Fitting a helical minibinder to ribosomal protein bL9

How can a small protein grip a surface where greasy side chains sit among charges and exposed backbone? This site on the large ribosomal subunit protein bL9, from the Parcubacteria group, posed that problem. Aromatic and aliphatic groups offered something to cover, but the arginines, asparagines and peptide bonds around them would need new partners wherever a binder displaced water.

Target sequence: MAKVIFLQNIRNVAQVGDIKNVADGYARNFLLPRKLAVLATNNSLKMAEQLKQKRALETQKEEGVIIELIEKLTNYTLNIERAANEDGTLYDGLDSAEISGYLKKEHFLIEPEQINLEASLKKVGVYEIEIEFSKDKKVTLKIEIKKLAD

Starting binder, 67 residues: PEGEPVSEEEKREVIEEMRRYLRKYGRRNPKFAREFKRLLRRLKRAKTFQEFHEVVFKMSEAIEAVQ

Co-folded model of the target and the binder:
């Protein structure tokens, strides 16, 4: 058995930085030659621990960014001006991609796939739509669509 | 390379190593021997690197558990 540190993700086997005991032939003939892993030494074990800590900090940082976005969006109303007819019907409806574009202009980096919208918005008015970051991280965004002044 | 073929030459040394582990631990560990023989048949039939990686890893875990 050889103790190795994985350098790459292998589906259903390992993630980068994982330390595992594997069969010697597997390490020698597959992992080491392909640079999928390195042998665990005192120095490489310290490096693997540092890689795991950096990965954990990056994950925590990403979670913190999402939490800040939710807090900011909870208190935010996105104001949009669009061309509309006399009845308030938009000539072109607003879909998730366009809403994403408006949010990005306001420095909210929200992708269209994160916006839960059953149908495009077709009239001026006030709407509440859901933005989903994960199963457990969602926020309701207020949107106000006004007729563009001529 | 998940779908890339694994050569029989590359597998040969690993298969022989696994036979040695089966002889070493199989006599005193009947449940290990049964499972390890099943995994060894899967290893011999594996055609892709992904199949090979998954089987060899399961075999490595089984060896660690009986050491």

The binder lay against the site with its first and third helices and its N-terminal loop. Nothing here was made or measured: all structures and binding effects were computed. Each mutant was built on the best design so far, called the reference, and compared with it.

1. E54Q changed a third-helix glutamate that rested against target Asn12 and hydrogen-bonded to it. Predicted affinity decreased. Gln54 kept the contact but lost the bond, perhaps because a neutral amide is a weaker acceptor than a carboxylate. The starting design remained the reference.

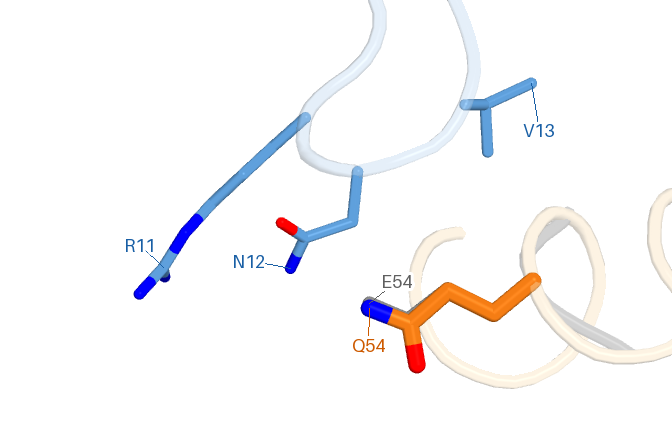
E54Q beside target Arg11, Asn12 and Val13, with the old side chain gray, the new one orange and target residues blue. Dashes in these pictures mark polar contacts in a single prediction; the description keeps to bonds found in a majority of the models.

2. E2P replaced a loop glutamate that formed a salt bridge with target Arg11. Computed binding was essentially unchanged, and Glu2 stayed. Pro2 found no lasting partner, suggesting that the ion pair, probably well exposed to water, contributed little.

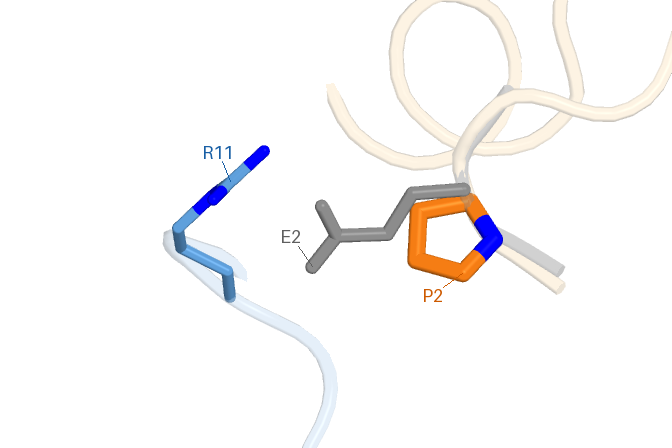
E2P with target Arg11.

3. F52Y+S60A+E64D altered the third helix. Phe52 had leaned on target Tyr26 and Phe30, Ser60 had touched target Val22 and hydrogen-bonded to the Ala23 backbone, and Glu64 had bonded to target Asn21. The mutant was predicted to bind far worse and was dropped. It could not be placed reliably on the target. Removing the serine hydroxyl or shortening the acid might have broken hydrogen bonds, but no substitution could be singled out.

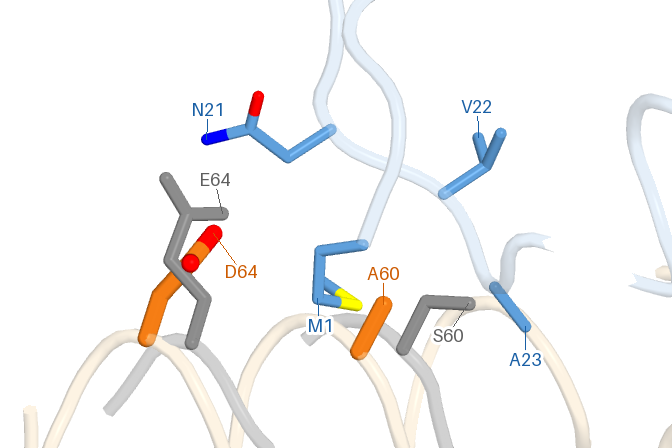
S60A and E64D near target Asn21, Val22 and Ala23.

4. E10A+E17R removed acids from the first helix. Glu10 had touched target Phe30 and paired with Arg34; Glu17 had lain against target Ala23 and Asp24, hydrogen-bonding to the backbone of Asp24 and Gly25 despite the nearby like charge. Predicted affinity fell sharply, and the reference stood. No dependable binding arrangement emerged. Backbone NH groups at the start of a helix suit a carboxylate, so arginine may have been a poor replacement even beside an aspartate.

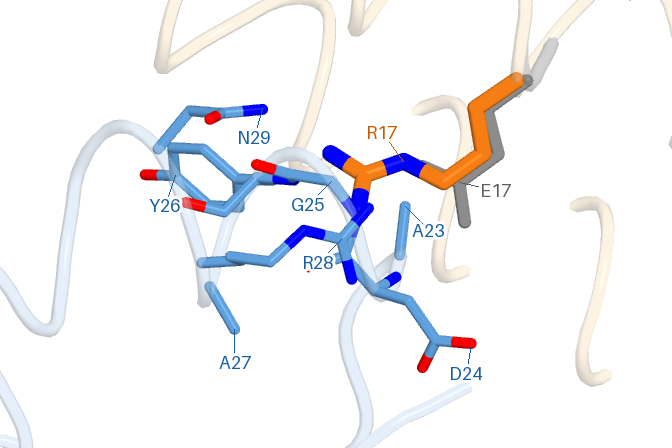
E17R, laid onto the earlier design's pose, near target Ala23, Asp24 and Gly25.

5. E10P+E17L+Q50D changed the same acids along with Gln50, which touched target Arg11 and hydrogen-bonded to its backbone. Computed binding went down steeply, so none was kept. Again the model gave no trustworthy complex. Leucine cannot accept backbone hydrogen bonds, proline can disrupt a helix, and aspartate has less reach than glutamine; any of these could have mattered.

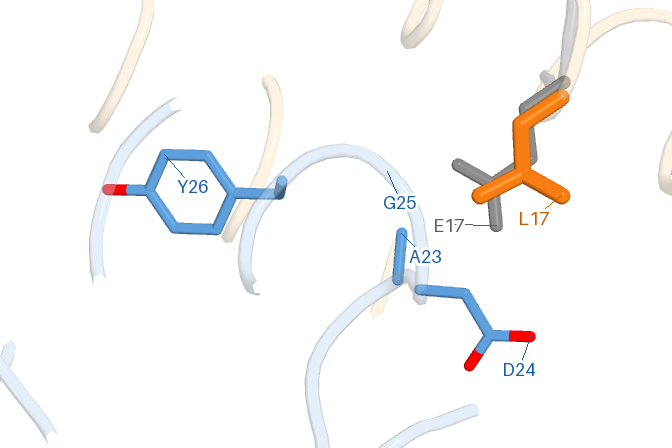
E17L beside target Ala23, Asp24, Gly25 and Tyr26.

6. V56A trimmed a third-helix valine that sat against target Tyr26. Predicted affinity increased, making this the new reference. Ala56 still touched the ring, while binder Met18 reached target Ala23 and binder His53 reached target Phe30; binder Phe52 lost contact with Tyr26. The smaller side chain, which also favors helices, plausibly let the surfaces settle together.

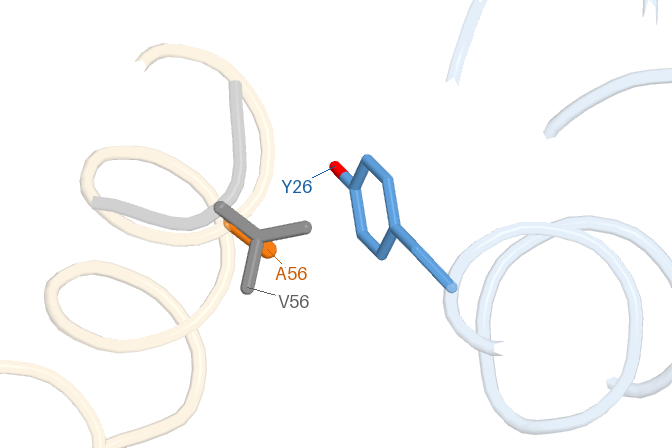
V56A against target Tyr26.

7. V14N+F49Y added polarity to Val14, in the first helix, and Phe49, in the third. Both had touched target Phe30, and Phe49 also lay along target Arg34. This mutant was predicted to bind better and became the reference. Tyr49 kept those contacts and added a hydrogen bond to Arg34, whereas Asn14 only grazed target Gly25 and Tyr26. Binder Phe52 regained Tyr26, but the new Met18 and His53 contacts disappeared, as did Glu17's with Ala23. The added bond may have helped, though neither substitution was tried alone.

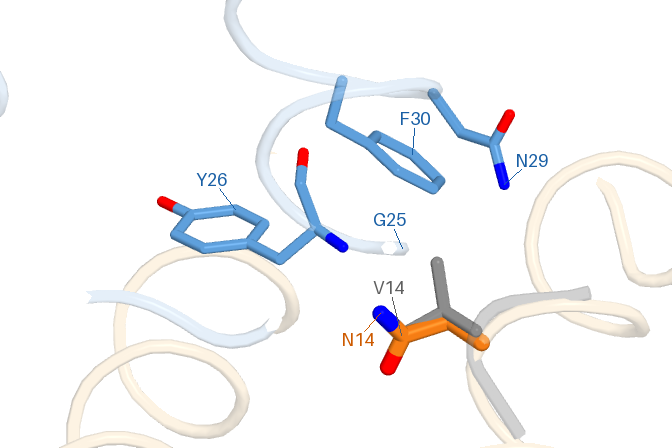
V14N near target Gly25, Tyr26, Asn29 and Phe30.

8. E10D+Q50E shortened the acid beside target Phe30 and Arg34 and charged the glutamine bonded to the target Arg11 backbone. Predicted affinity was much lower, and the pair was discarded. Asp10 kept its contacts, and Glu50 traded the backbone bond for a salt bridge to Arg11. Elsewhere, binder Glu13 lost its links to target Arg28 and Asn29, and binder Glu54 its bond to Asn12. The new ion pair apparently could not offset these losses.

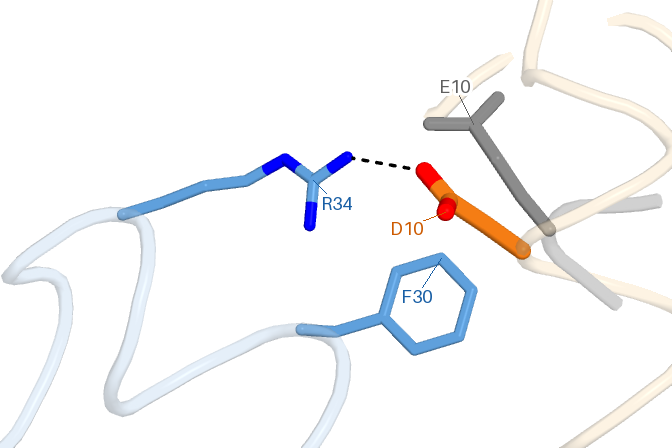
E10D with target Phe30 and Arg34.

9. F57Y added a hydroxyl to the third-helix ring lying across target Val13, Lys20 and Val22. The mutant was predicted to bind about as well, and Phe57 stayed. Tyr57 preserved the packing and hydrogen-bonded to Lys20, a bond that perhaps only repaid the cost of displacing water.

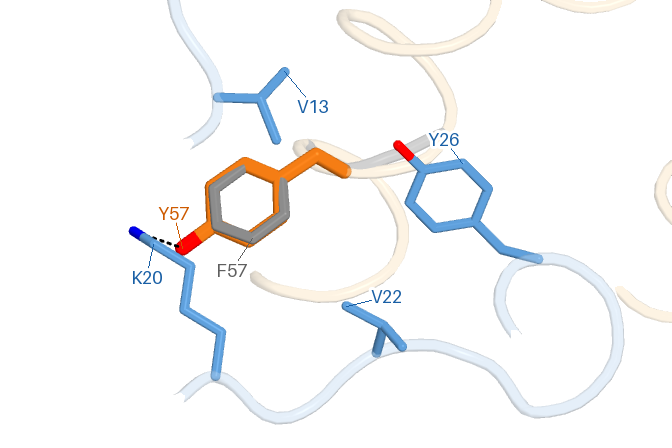
F57Y among target Val13, Lys20, Val22 and Tyr26.

10. E54K reversed the charge of the glutamate bonded to target Asn12. Computed binding went down, so Glu54 was retained. Lys54 merely brushed target Asn12 and Val13, and binder Gln50 lost its hold on Arg11. Lysine cannot accept a hydrogen bond, and repulsion from target Arg11 may have added to the loss.

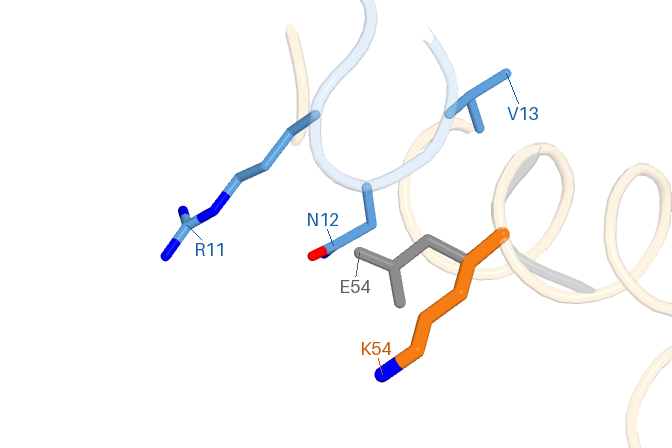
E54K near target Arg11, Asn12 and Val13.

11. Y49L replaced the tyrosine that covered target Phe30 and Arg34 and hydrogen-bonded to the latter. Predicted affinity held steady, leaving Tyr49 in the reference. Leu49 packed against the same residues without the bond. Nonpolar coverage seemed sufficient, which weakened the hydrogen-bond explanation for mutant 7.

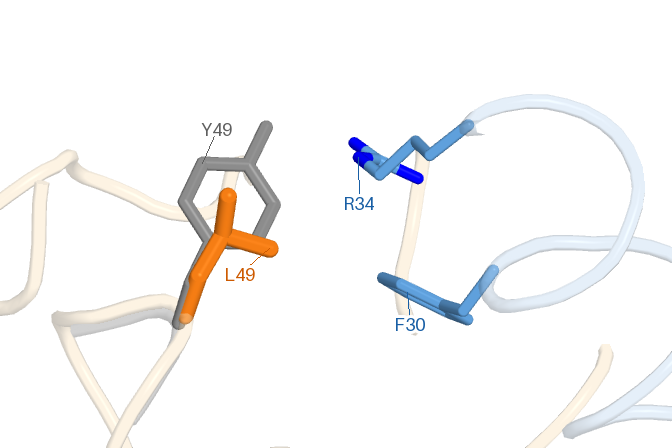
Y49L against target Phe30 and Arg34.

12. Y21F+A56N+E64S changed a first-helix tyrosine then only skimming target Met1, the alanine against target Tyr26, and the glutamate bonded to target Asn21. A large decrease in predicted affinity followed, and the reference was kept. Phe21 grazed target Ala23, Asn56 still met Tyr26, and Ser64 left Asn21 for a faint contact with Met1. Binder Phe57 also lost target Val22. The missing Asn21 bond and a larger, polar residue at 56 were both plausible causes.

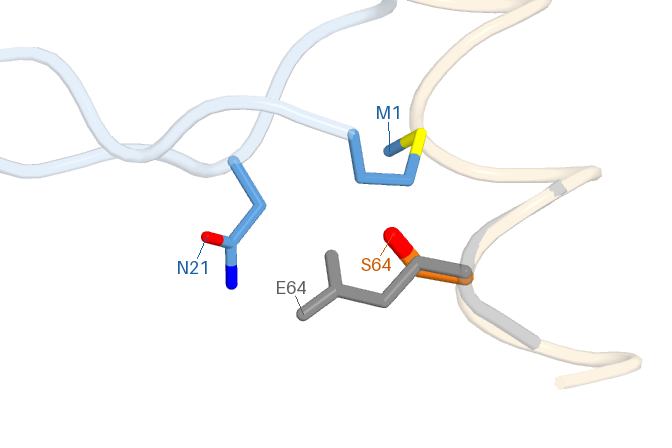
E64S with target Met1 and Asn21.

13. E10K+N14V+F52V reversed the charge that touched target Phe30 and paired with Arg34, restored valine where asparagine had grazed target Gly25 and Tyr26, and shrank the ring contacting Tyr26 and Phe30. Predicted affinity was higher, and the reference took all three substitutions. Lys10, Val14 and Val52 each met Phe30, with Lys10 also lying against target Asn29. Binder Glu4 now paired with Arg34, Glu13 packed against Asn29, and Glu17 regained Ala23, while the Glu13–Arg28 and Tyr49–Arg34 links disappeared. Nonpolar packing around Phe30 and a replacement partner for Arg34 may together explain the gain.

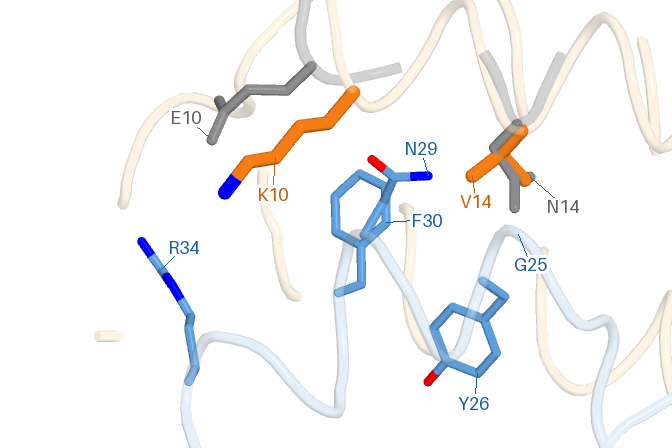
N14V and E10K near target Asn29, Phe30 and Arg34.

14. F57Y was tried on this reference, where Phe57 still covered target Val13, Lys20 and Val22. Computed binding hardly moved, and the substitution was not kept. The hydroxyl again bonded to Lys20 with the packing intact, suggesting that the ring did the useful work.

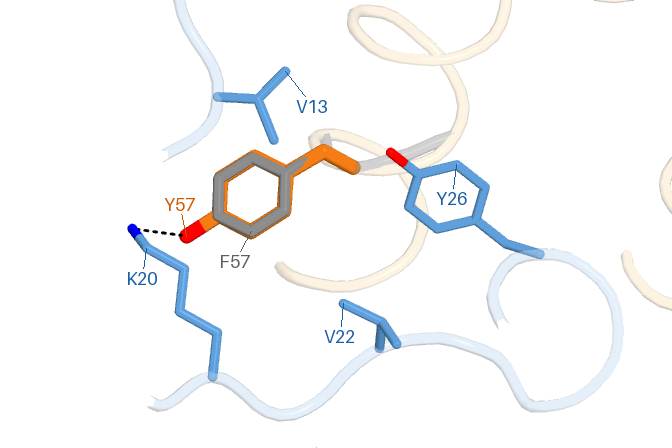
F57Y beside target Val13, Lys20 and Val22.

15. E2M+F57Y combined that substitution over target Val13, Lys20 and Val22 with replacement of the loop acid paired with target Arg11. Predicted affinity stayed about level, and neither was adopted. Met2 lay against target Ile10 and Leu36, and Tyr57 bonded to Lys20. The new contacts may simply have been worth about as much as the lost one.

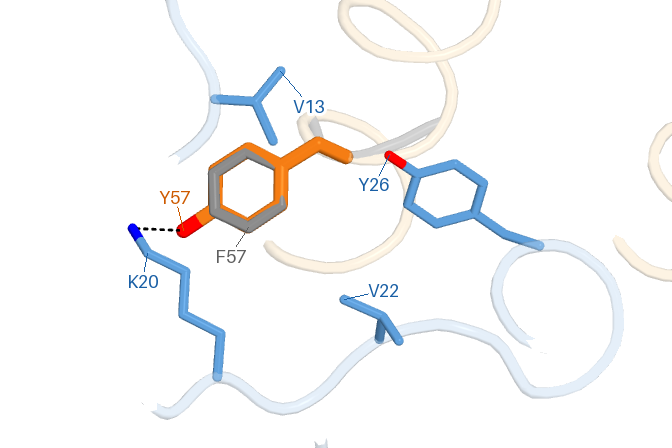
F57Y with target Val13, Lys20, Val22 and Tyr26.

16. E2M alone replaced the glutamate bridging to target Arg11. The mutant was predicted to bind much like the reference, which stayed in place. Met2 touched target Leu36. With glutamate, proline and methionine each tolerated, this position appeared to matter little.

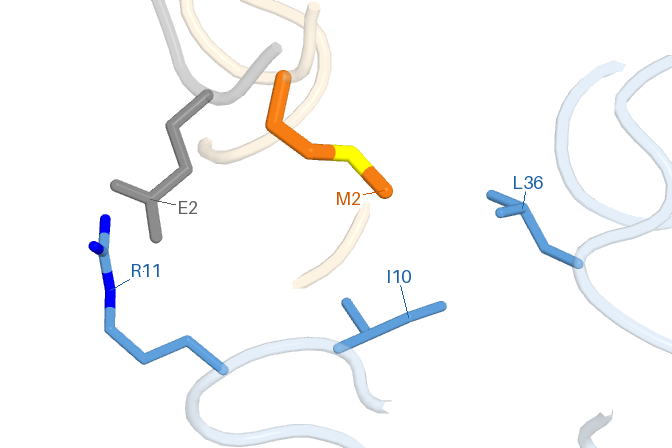
E2M near target Ile10, Arg11 and Leu36.

17. V14L+E54A enlarged the valine on target Phe30 and cut back the glutamate bonded to target Asn12. Predicted affinity decreased, and both were dropped. Leu14 spread across target Gly25, Tyr26 and Phe30, while Ala54 scarcely reached target Val13. Binder Glu17 shifted its packing from Ala23 to Asp24, Glu13 stopped packing on Asn29, and Phe57 lost Val22. Losing the Asn12 bond fitted the earlier results at 54, though crowding by leucine could not be excluded.

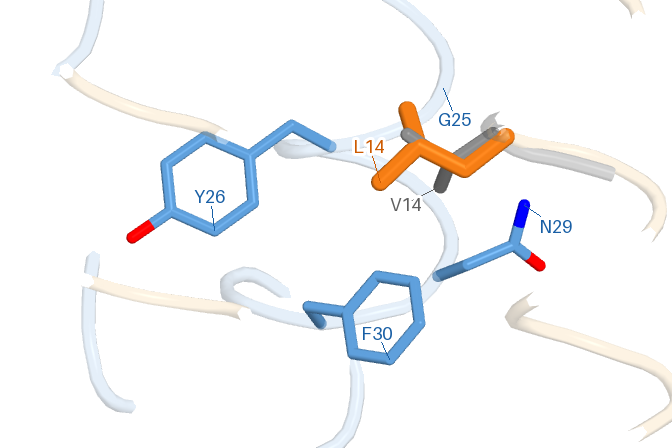
V14L among target Gly25, Tyr26, Asn29 and Phe30.

18. E2M+V52F+F57Y changed the acid paired with target Arg11, the valine on target Phe30, and the ring over target Val13, Lys20 and Val22. Computed binding showed no clear change, so the reference stood. Met2 touched target Ile10 and Leu36, Phe52 met Phe30, and Tyr57 bonded to Lys20. Binder Glu4 lost Arg34, and Glu13 its packing on Asn29. Comparison with mutant 15 suggested that either residue served at 52 and that the Glu4 salt bridge was dispensable.

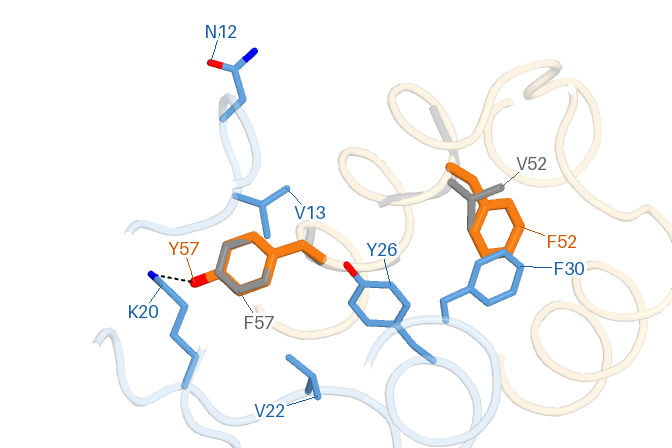
F57Y and V52F near target Val13, Lys20, Tyr26 and Phe30.

19. K31R exchanged one basic residue for another in the second helix, where Lys31 had no persistent contact with the target. Predicted affinity was about the same, and Lys31 stayed. Arg31 made no lasting contact either, as expected away from the interface.

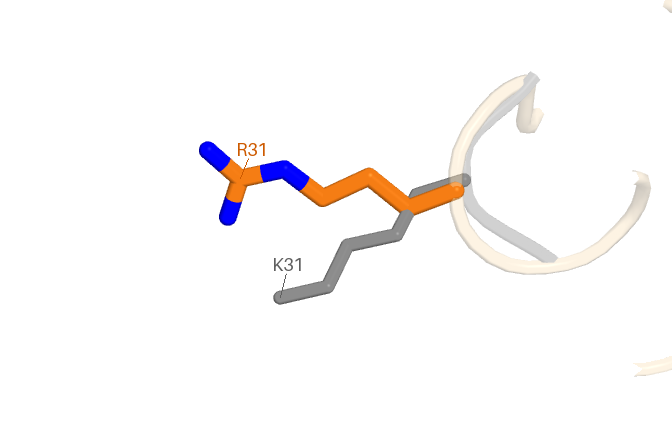
K31R, with no target residue close enough to be drawn.

The best design overall was mutant 13, which differed from the start by E10K+F49Y+F52V+V56A. It was predicted to bind far better than the starting design, with a confidently modelled interface.

Final binder: PEGEPVSEEKKREVIEEMRRYLRKYGRRNPKFAREFKRLLRRLKRAKTYQEVHEVAFKMSEAIEAVQ

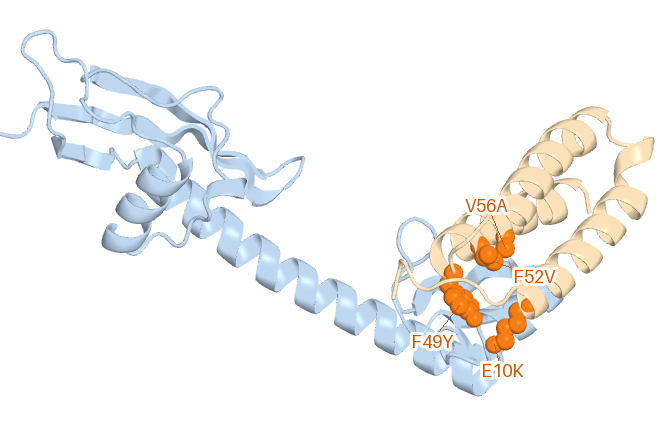
The whole final complex, with the target pale blue, the binder pale orange and side chains that differ from the start as orange spheres.

The predictions favored a nonpolar center around target Tyr26 and Phe30. Binder Val6, Lys10, Val14, Tyr49, Val52 and His53 surrounded Phe30, while His53, never varied, also touched Ile10 and hydrogen-bonded to Tyr26. A small residue suited position 56, where alanine gave the only gain traceable to a single substitution. Position 49 accepted tyrosine or leucine, 52 valine or phenylalanine, and 57 either phenylalanine or tyrosine over target Val13, Lys20 and Val22. Position 10 did not need an acid, at least alongside the other changes in mutant 13.

Around that center, the predictions favored well-placed hydrogen bonds. The clearest case was binder Glu54 with target Asn12, since every replacement came with lower predicted affinity. Binder Glu17 at the Asp24 and Gly25 backbone, Gln50 at the Arg11 backbone, Ser60 at the Ala23 backbone and Glu64 at Asn21 also looked worth keeping, although they were changed only in combinations. The models argued against shortening these side chains or altering their charge, and against giving up a backbone bond for a salt bridge. Reworking the loop at position 2 or adding a hydroxyl at 57 brought no predicted benefit.